Q: The target is a heavy metal transporter from Anaerolineaceae, possibly a single domain of it: METKTYSIPNIHCMHCIKRIQEAVLAIEGVDFAEADLVSLSLTVDFEAPASDQIIRQTLEGIGYPATV

The starting antibody Fv is: VH: QVQLQESGPGLVKPSETLSLTCTVSGGSVSDYKYSWGWIRQPPGKGLEWIGSIDHSGSTKYNPSLKSRVTISVDTSKNQFSLKMNSMTAADTAVYYCARGKSPRLRSGTYYEVTQLDYWGQGTLVTVSS VL: QSALTQPPSVSGAPGQRVAISCTGSSADIGAGGLVHWYQQLPRTAPKLLIYGNFNRRSGVPDRFSGSQSGTSASLVITGLQPEDEADYFCQSWDDSLDAMVFGTGTKVTVL

Co-folded model of the target and the binder:
């Protein structure tokens, strides 16, 4: 189990939060995902087959790319 | 690897109650990350969700079937079950059990993420006198 | 009970591209409901193919792709192969009904 926090500058509202969380939580191997409107971040707990690359690709695909 | 297997009678008389059981292996019905669902498919037709149950025993049902459906879980046998009352010929279908992803938030609240990643083989249930 | 609308059938020759539409409403796909896609080979159970609009399940070839826009979603198969001949169903969640909804199903025929 790995935990990572992603910076997502395109977060602007609670609708963004819902879209991001639902898309990332759908990824096989993701156990927990929570986005924050104040810090503009997403925290994810995951294990294989989920990976950092898959999470980043998902975020990019829904229009909320992570920076670091 | 999670496997699901339906069991129960293939023939039910009109007005009687259907009772099906799904046995889970390679996983646990108590796992908070998943929900356990029943889906049916009339011959040559599409898929219809019947309902689902999660680790806590909380259920959701198709509104059109809710009045005659009960889904339950037996953690000691690692099984979940479907009872459907008042069967008619229109209920003739292949019945599938399936596992759904049921992710959580930090507060313990769940989002309705509903992809069905593992399915049983299905069992044909015919309603005939 | 509402269903997501799909074309009844699409066809293509080997190597061609086919697209399957999945049309929903403001209560499901339009409300942000994720779209999942299932392949059902003859006389078998459905199998999850694409989840969360566009994520391929492990082992699914990259010639399968999904997308979503507005109240609709699409499954595209490029480089069509004989083994792709199957029924395909989309699925989402209807927030107003608090219920899972499936598409009407599309038969893909490989010519």

A: All structures and binding effects discussed here are computed predictions, not measurements.

Q: Numbering each chain sequentially, with VH or VL marking binder residues, what does VL F54S do?

A: VL F54 rests against target T58, G61 and I62. The mutant is predicted to bind worse and is set aside. Its pose is too uncertain to read, but serine probably cannot cover the surface that the ring does.

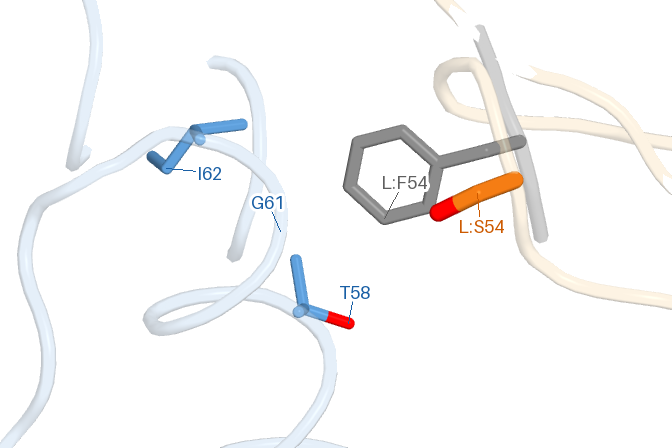
VL F54S beside target T58, G61 and I62, with the old side chain gray, the new one orange and target residues blue. Throughout, dashed lines are the polar contacts of just the one model drawn; the text goes by what most predictions agree on, which may be fewer bonds.

Q: What about VH P103W and R104H with VL L34V and D95Y?

A: The original residues meet target L25, F32, A23 and K18, respectively, the last through a salt bridge. Predicted binding is weaker, so the starting design stays. With no reliable pose, the loss cannot be traced to any one substitution.

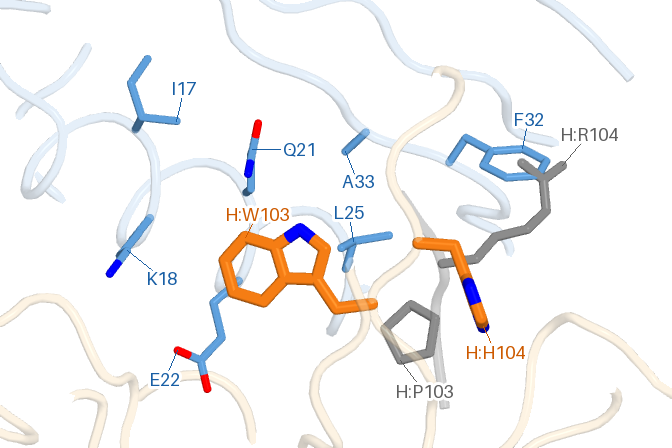
VH P103W and R104H near target Q21, E22, L25 and F32.

Q: And VH P103A with T114D?

A: VH P103 lies against target L25, while VH T114 has no consistent contact. This pair comes out behind the starting design in the prediction and is dropped. Its placement is uncertain, so contacts offer no explanation.

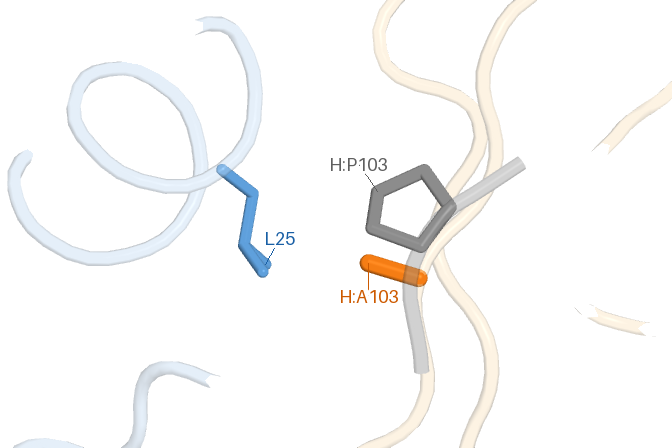
VH P103A beside target L25.

Q: How does VL N55H fare?

A: VL N55 hydrogen-bonds to T58 on a target helix. Histidine is predicted to improve binding, making this the best design so far. It keeps the same bond, so the contacts do not explain the gain, though the ring may fit the site more closely.

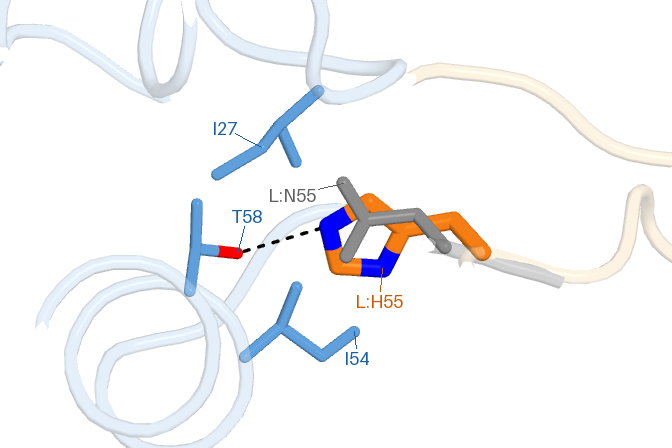
VL N55H with target I27, I54 and T58.

Q: What happens on adding VH K33R, P103G, V113I and Q115R?

A: VH K33 grazes target D31, VH P103 contacts target L25, VH V113 has no stable contact in this design, and VH Q115 hydrogen-bonds to the backbone of target A26. The set brings a predicted gain and is carried forward.

VH R33 now leans on target D31, and VH R115 keeps the backbone bond. VH G103 hardly reaches target L25, but VH I113 covers target E22, L25 and A26. Fuller packing on this helix may help, although the substitutions are not separated here.

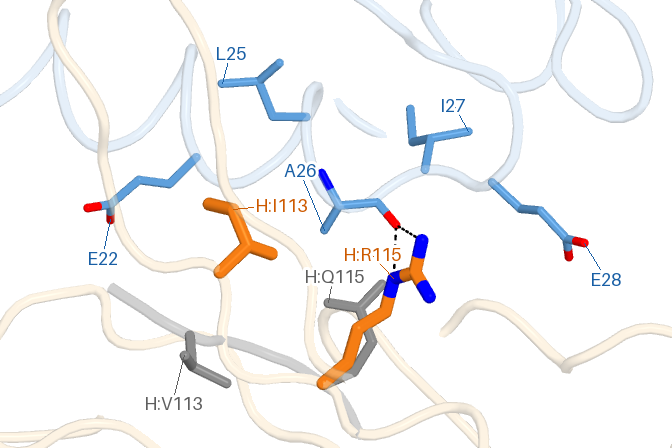
VH V113I and Q115R near target E22, L25, A26 and E28, with the old binder overlaid on the new pose.

Q: What does VL M100W do?

A: VL M100 makes no lasting contact with the target. The mutant is predicted to bind better and becomes the best design so far. Tryptophan makes none either, but VH Y111 gains contact with target L25 and VL L34 with target E22. The larger side chain may act indirectly by positioning nearby loops.

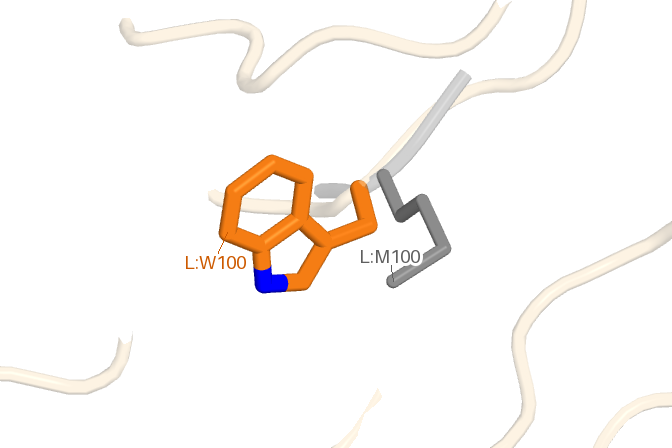
VL M100W, with no target residue near enough to draw.

Q: How about VH Y111I with T114G?

A: VH Y111 hydrogen-bonds to target Q21 and lies against E22 and L25 on the same helix; VH T114 has no steady partner. Predicted binding is far stronger, and both substitutions are kept.

VH I111 touches just target L25, and VH G114 still has no steady partner. Elsewhere, salt bridges form from VH R104 to target D31 and from VH R115 to target E28, although VH D117 also nears that like-charged glutamate. A smaller side chain and a flexible glycine may together let the loop settle into better charge pairing.

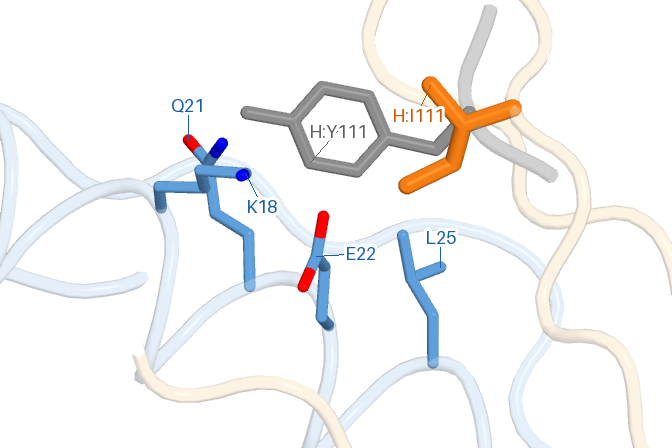
VH Y111I beside target K18, Q21, E22 and L25.

Q: And VH Y32R?

A: VH Y32 rests on target D31 and hydrogen-bonds to it. Predicted binding is about unchanged, so tyrosine stays. Arginine forms a salt bridge with target D31, and VH R104 adds a backbone bond to the same residue. These may merely offset the lost ring packing.

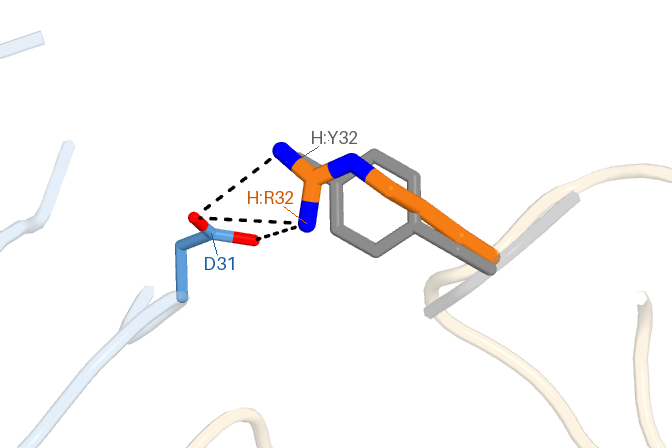
VH Y32R beside target D31.

Q: What if VH R115Q restores the glutamine?

A: VH R115 bonds to the backbone of target A26 and forms a salt bridge with target E28. The reversal is predicted to impair binding, so arginine remains. Glutamine keeps the backbone bond but loses the bridge. VH D117 no longer sits near target E28, yet that relief appears insufficient, suggesting that the positive charge is valuable.

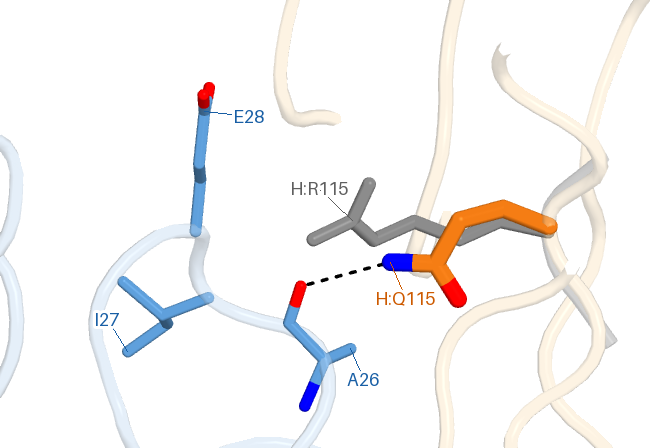
VH R115Q with target A26, I27 and E28.

Q: What comes of VH L105F with R115T?

A: VH L105 touches target Q21, while VH R115 holds target A26 and E28. The predicted loss is large, and neither is kept. VH F105 reaches target Q21 and L25, but VH T115 loses both of arginine's links. VH R104 also loses its backbone bond to target A33, despite added contacts from VH R106 and I111. Losing arginine probably contributes, given the glutamine result, though phenylalanine may also displace the loop.

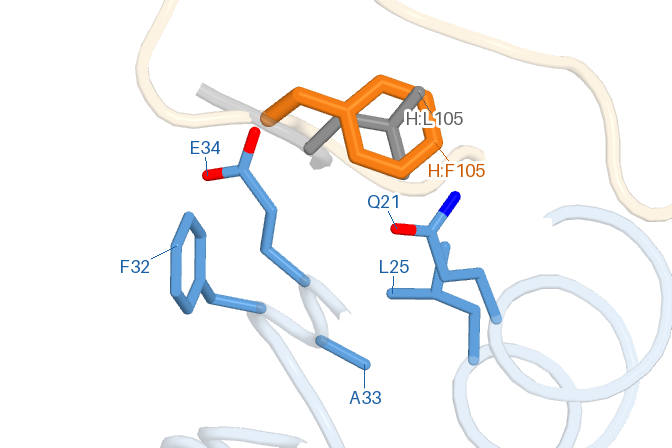
VH L105F among target Q21, L25, F32, A33 and E34.

Q: How do VH R106N and VL Y51V fare together?

A: VH R106 only brushes target F32 and E34, and the framework residue VL Y51 sits against target A26. The mutant comes out behind in the prediction and is discarded. Both replacements keep those contacts, and VH R104 and R115 even add some, so the contacts do not explain the loss. Valine may fill the tyrosine's space poorly.

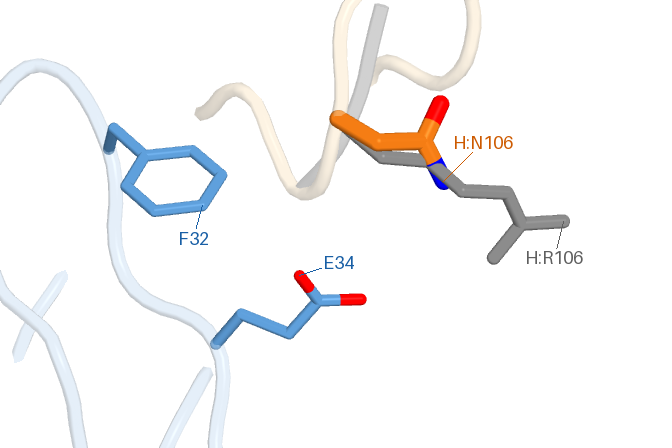
VH R106N near target F32 and E34.

Q: What about VH Y32E with I113G?

A: VH Y32 packs and hydrogen-bonds with target D31, while VH I113 covers target L25 and A26. This mutant is predicted to bind far worse and is not kept.

VH E32 contacts target F32 instead, and VH G113 has no stable contact. VH R104 loses its salt bridges to target D31 and D45, and VL L34 leaves target E22. Adding an acid beside an acidic patch and removing hydrophobic packing could each be costly.

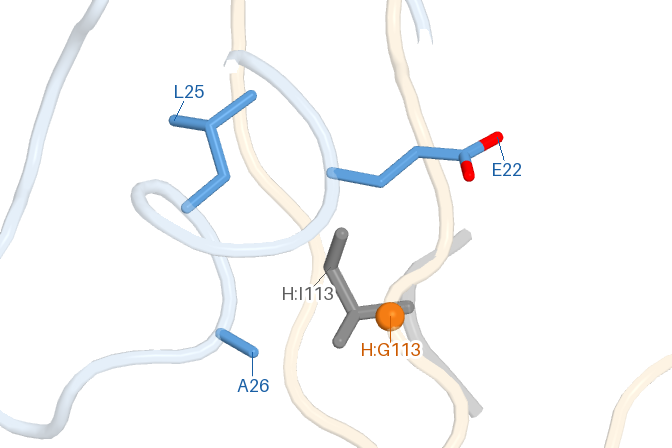
VH I113G beside target E22, L25 and A26.

Q: And VH I111F?

A: VH I111 nestles against target L25. Predicted binding is weaker with phenylalanine, so isoleucine stays. The ring touches both target E22 and L25, but VH R104 loses its backbone bond to target A33 and its bridge to target D45. Like the earlier tyrosine, a bulky ring here may gain local contact at the expense of the rest of the loop.

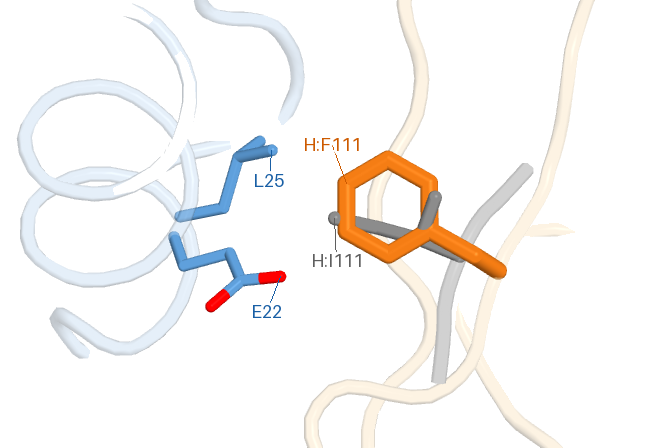
VH I111F with target E22 and L25.

Q: What do VH Y32H and VL G33K do?

A: VH Y32 lies against target D31 with a hydrogen bond, and VL G33 has no regular contact. The pair comes out ahead in the prediction, giving a new best design so far.

VH H32 retains the hydrogen bond, and VL K33 forms a salt bridge with target E22. VH R104 gains a backbone bond to target D31, while VL D95 loses its bridge to target K18. The new charge pair is a plausible contributor, but neither substitution is tested alone.

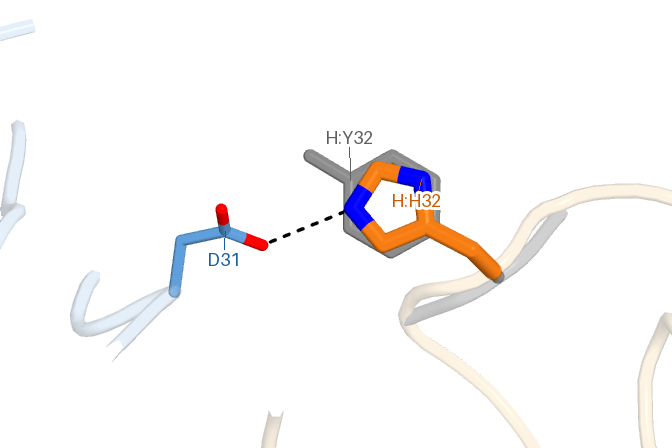
VH Y32H beside target D31.

Q: How about VH R33Y with VL G32Q?

A: VH R33 lightly touches target D31 and E47, and VL G32 skims target R19. The result is a predicted loss, and the pair is dropped. VH Y33 packs against target D31 and hydrogen-bonds to target E47, while VL Q32 grazes target H15 and R19. However, the neighboring VL K33 loses its bridge to target E22. That, or removing a positive charge near target acids, may outweigh the new contacts.

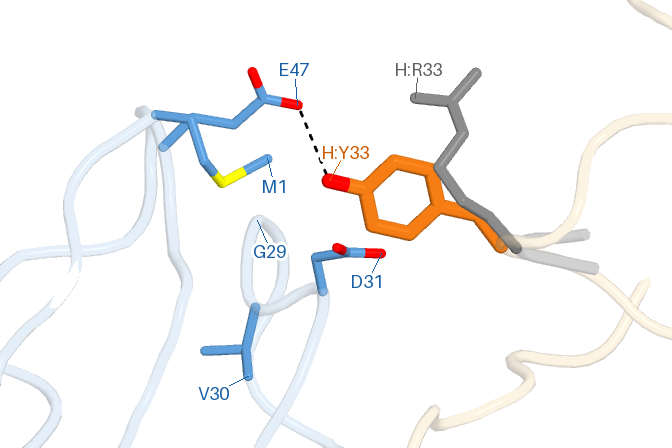
VH R33Y near target G29, V30, D31 and E47.

Q: What happens with VL Y51L?

A: Here VL Y51 lies across target A26 and I27 and hydrogen-bonds to the backbone of target E28. Leucine is predicted to impair binding greatly, so tyrosine stays. VL L51 scarcely reaches target A26 and E28, and the bridge from VL K33 to target E22 disappears. A new bond from VL S58 to target E28 apparently cannot replace the reach of the ring and its hydroxyl, which valine also lacks.

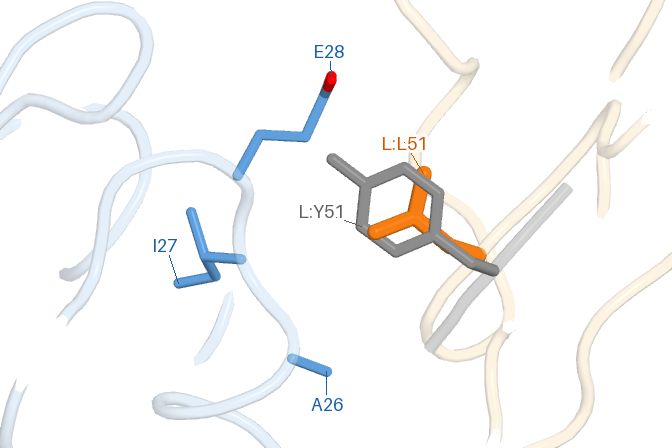
VL Y51L beside target A26, I27 and E28.

Q: Which design is best overall?

A: It carries VH Y32H, K33R, P103G, Y111I, V113I, T114G and Q115R, with VL G33K, N55H and M100W. It is predicted to bind far better than the start, and its interface is modelled with confidence.

Its sequence is: VH: QVQLQESGPGLVKPSETLSLTCTVSGGSVSDHRYSWGWIRQPPGKGLEWIGSIDHSGSTKYNPSLKSRVTISVDTSKNQFSLKMNSMTAADTAVYYCARGKSGRLRSGTYIEIGRLDYWGQGTLVTVSS VL: QSALTQPPSVSGAPGQRVAISCTGSSADIGAGKLVHWYQQLPRTAPKLLIYGNFHRRSGVPDRFSGSQSGTSASLVITGLQPEDEADYFCQSWDDSLDAWVFGTGTKVTVL

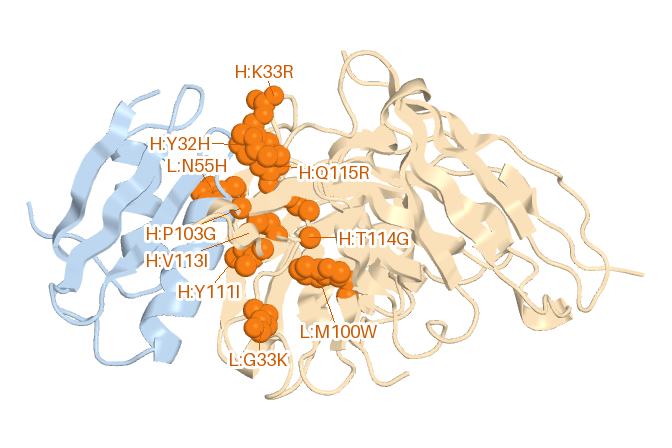
The final complex, with the target pale blue, the binder pale orange and side chains that differ from the start as orange spheres.

Q: What does this target want from a binder?

A: The predictions favor aliphatic packing on the target helix at L25 and A26, supplied by VH I111 and I113, with positive charges facing the surrounding acids. VH R115 pairs with target E28, VH R104 with target D31 and D45, and VL K33 with target E22; only the first is tested in isolation. The VH R104 backbone also bonds to the target strand at D31 and A33, while VH H32 offers target D31 a hydrogen bond.

They also favor rings on the light chain: VL Y51 against target A26 through E28, VL F54 against target T58 and G61, and VL H55 bonding to target T58. VL W100 seems to help indirectly.

The predictions argue against shrinking VL Y51 or F54, removing the charge of VH R115, or replacing VH I111 with an aromatic ring. An acid at VH 32 and glycine at VH 113 are disfavored at least in combination. Extra local contact tends not to improve predicted binding when it costs salt bridges or backbone bonds elsewhere.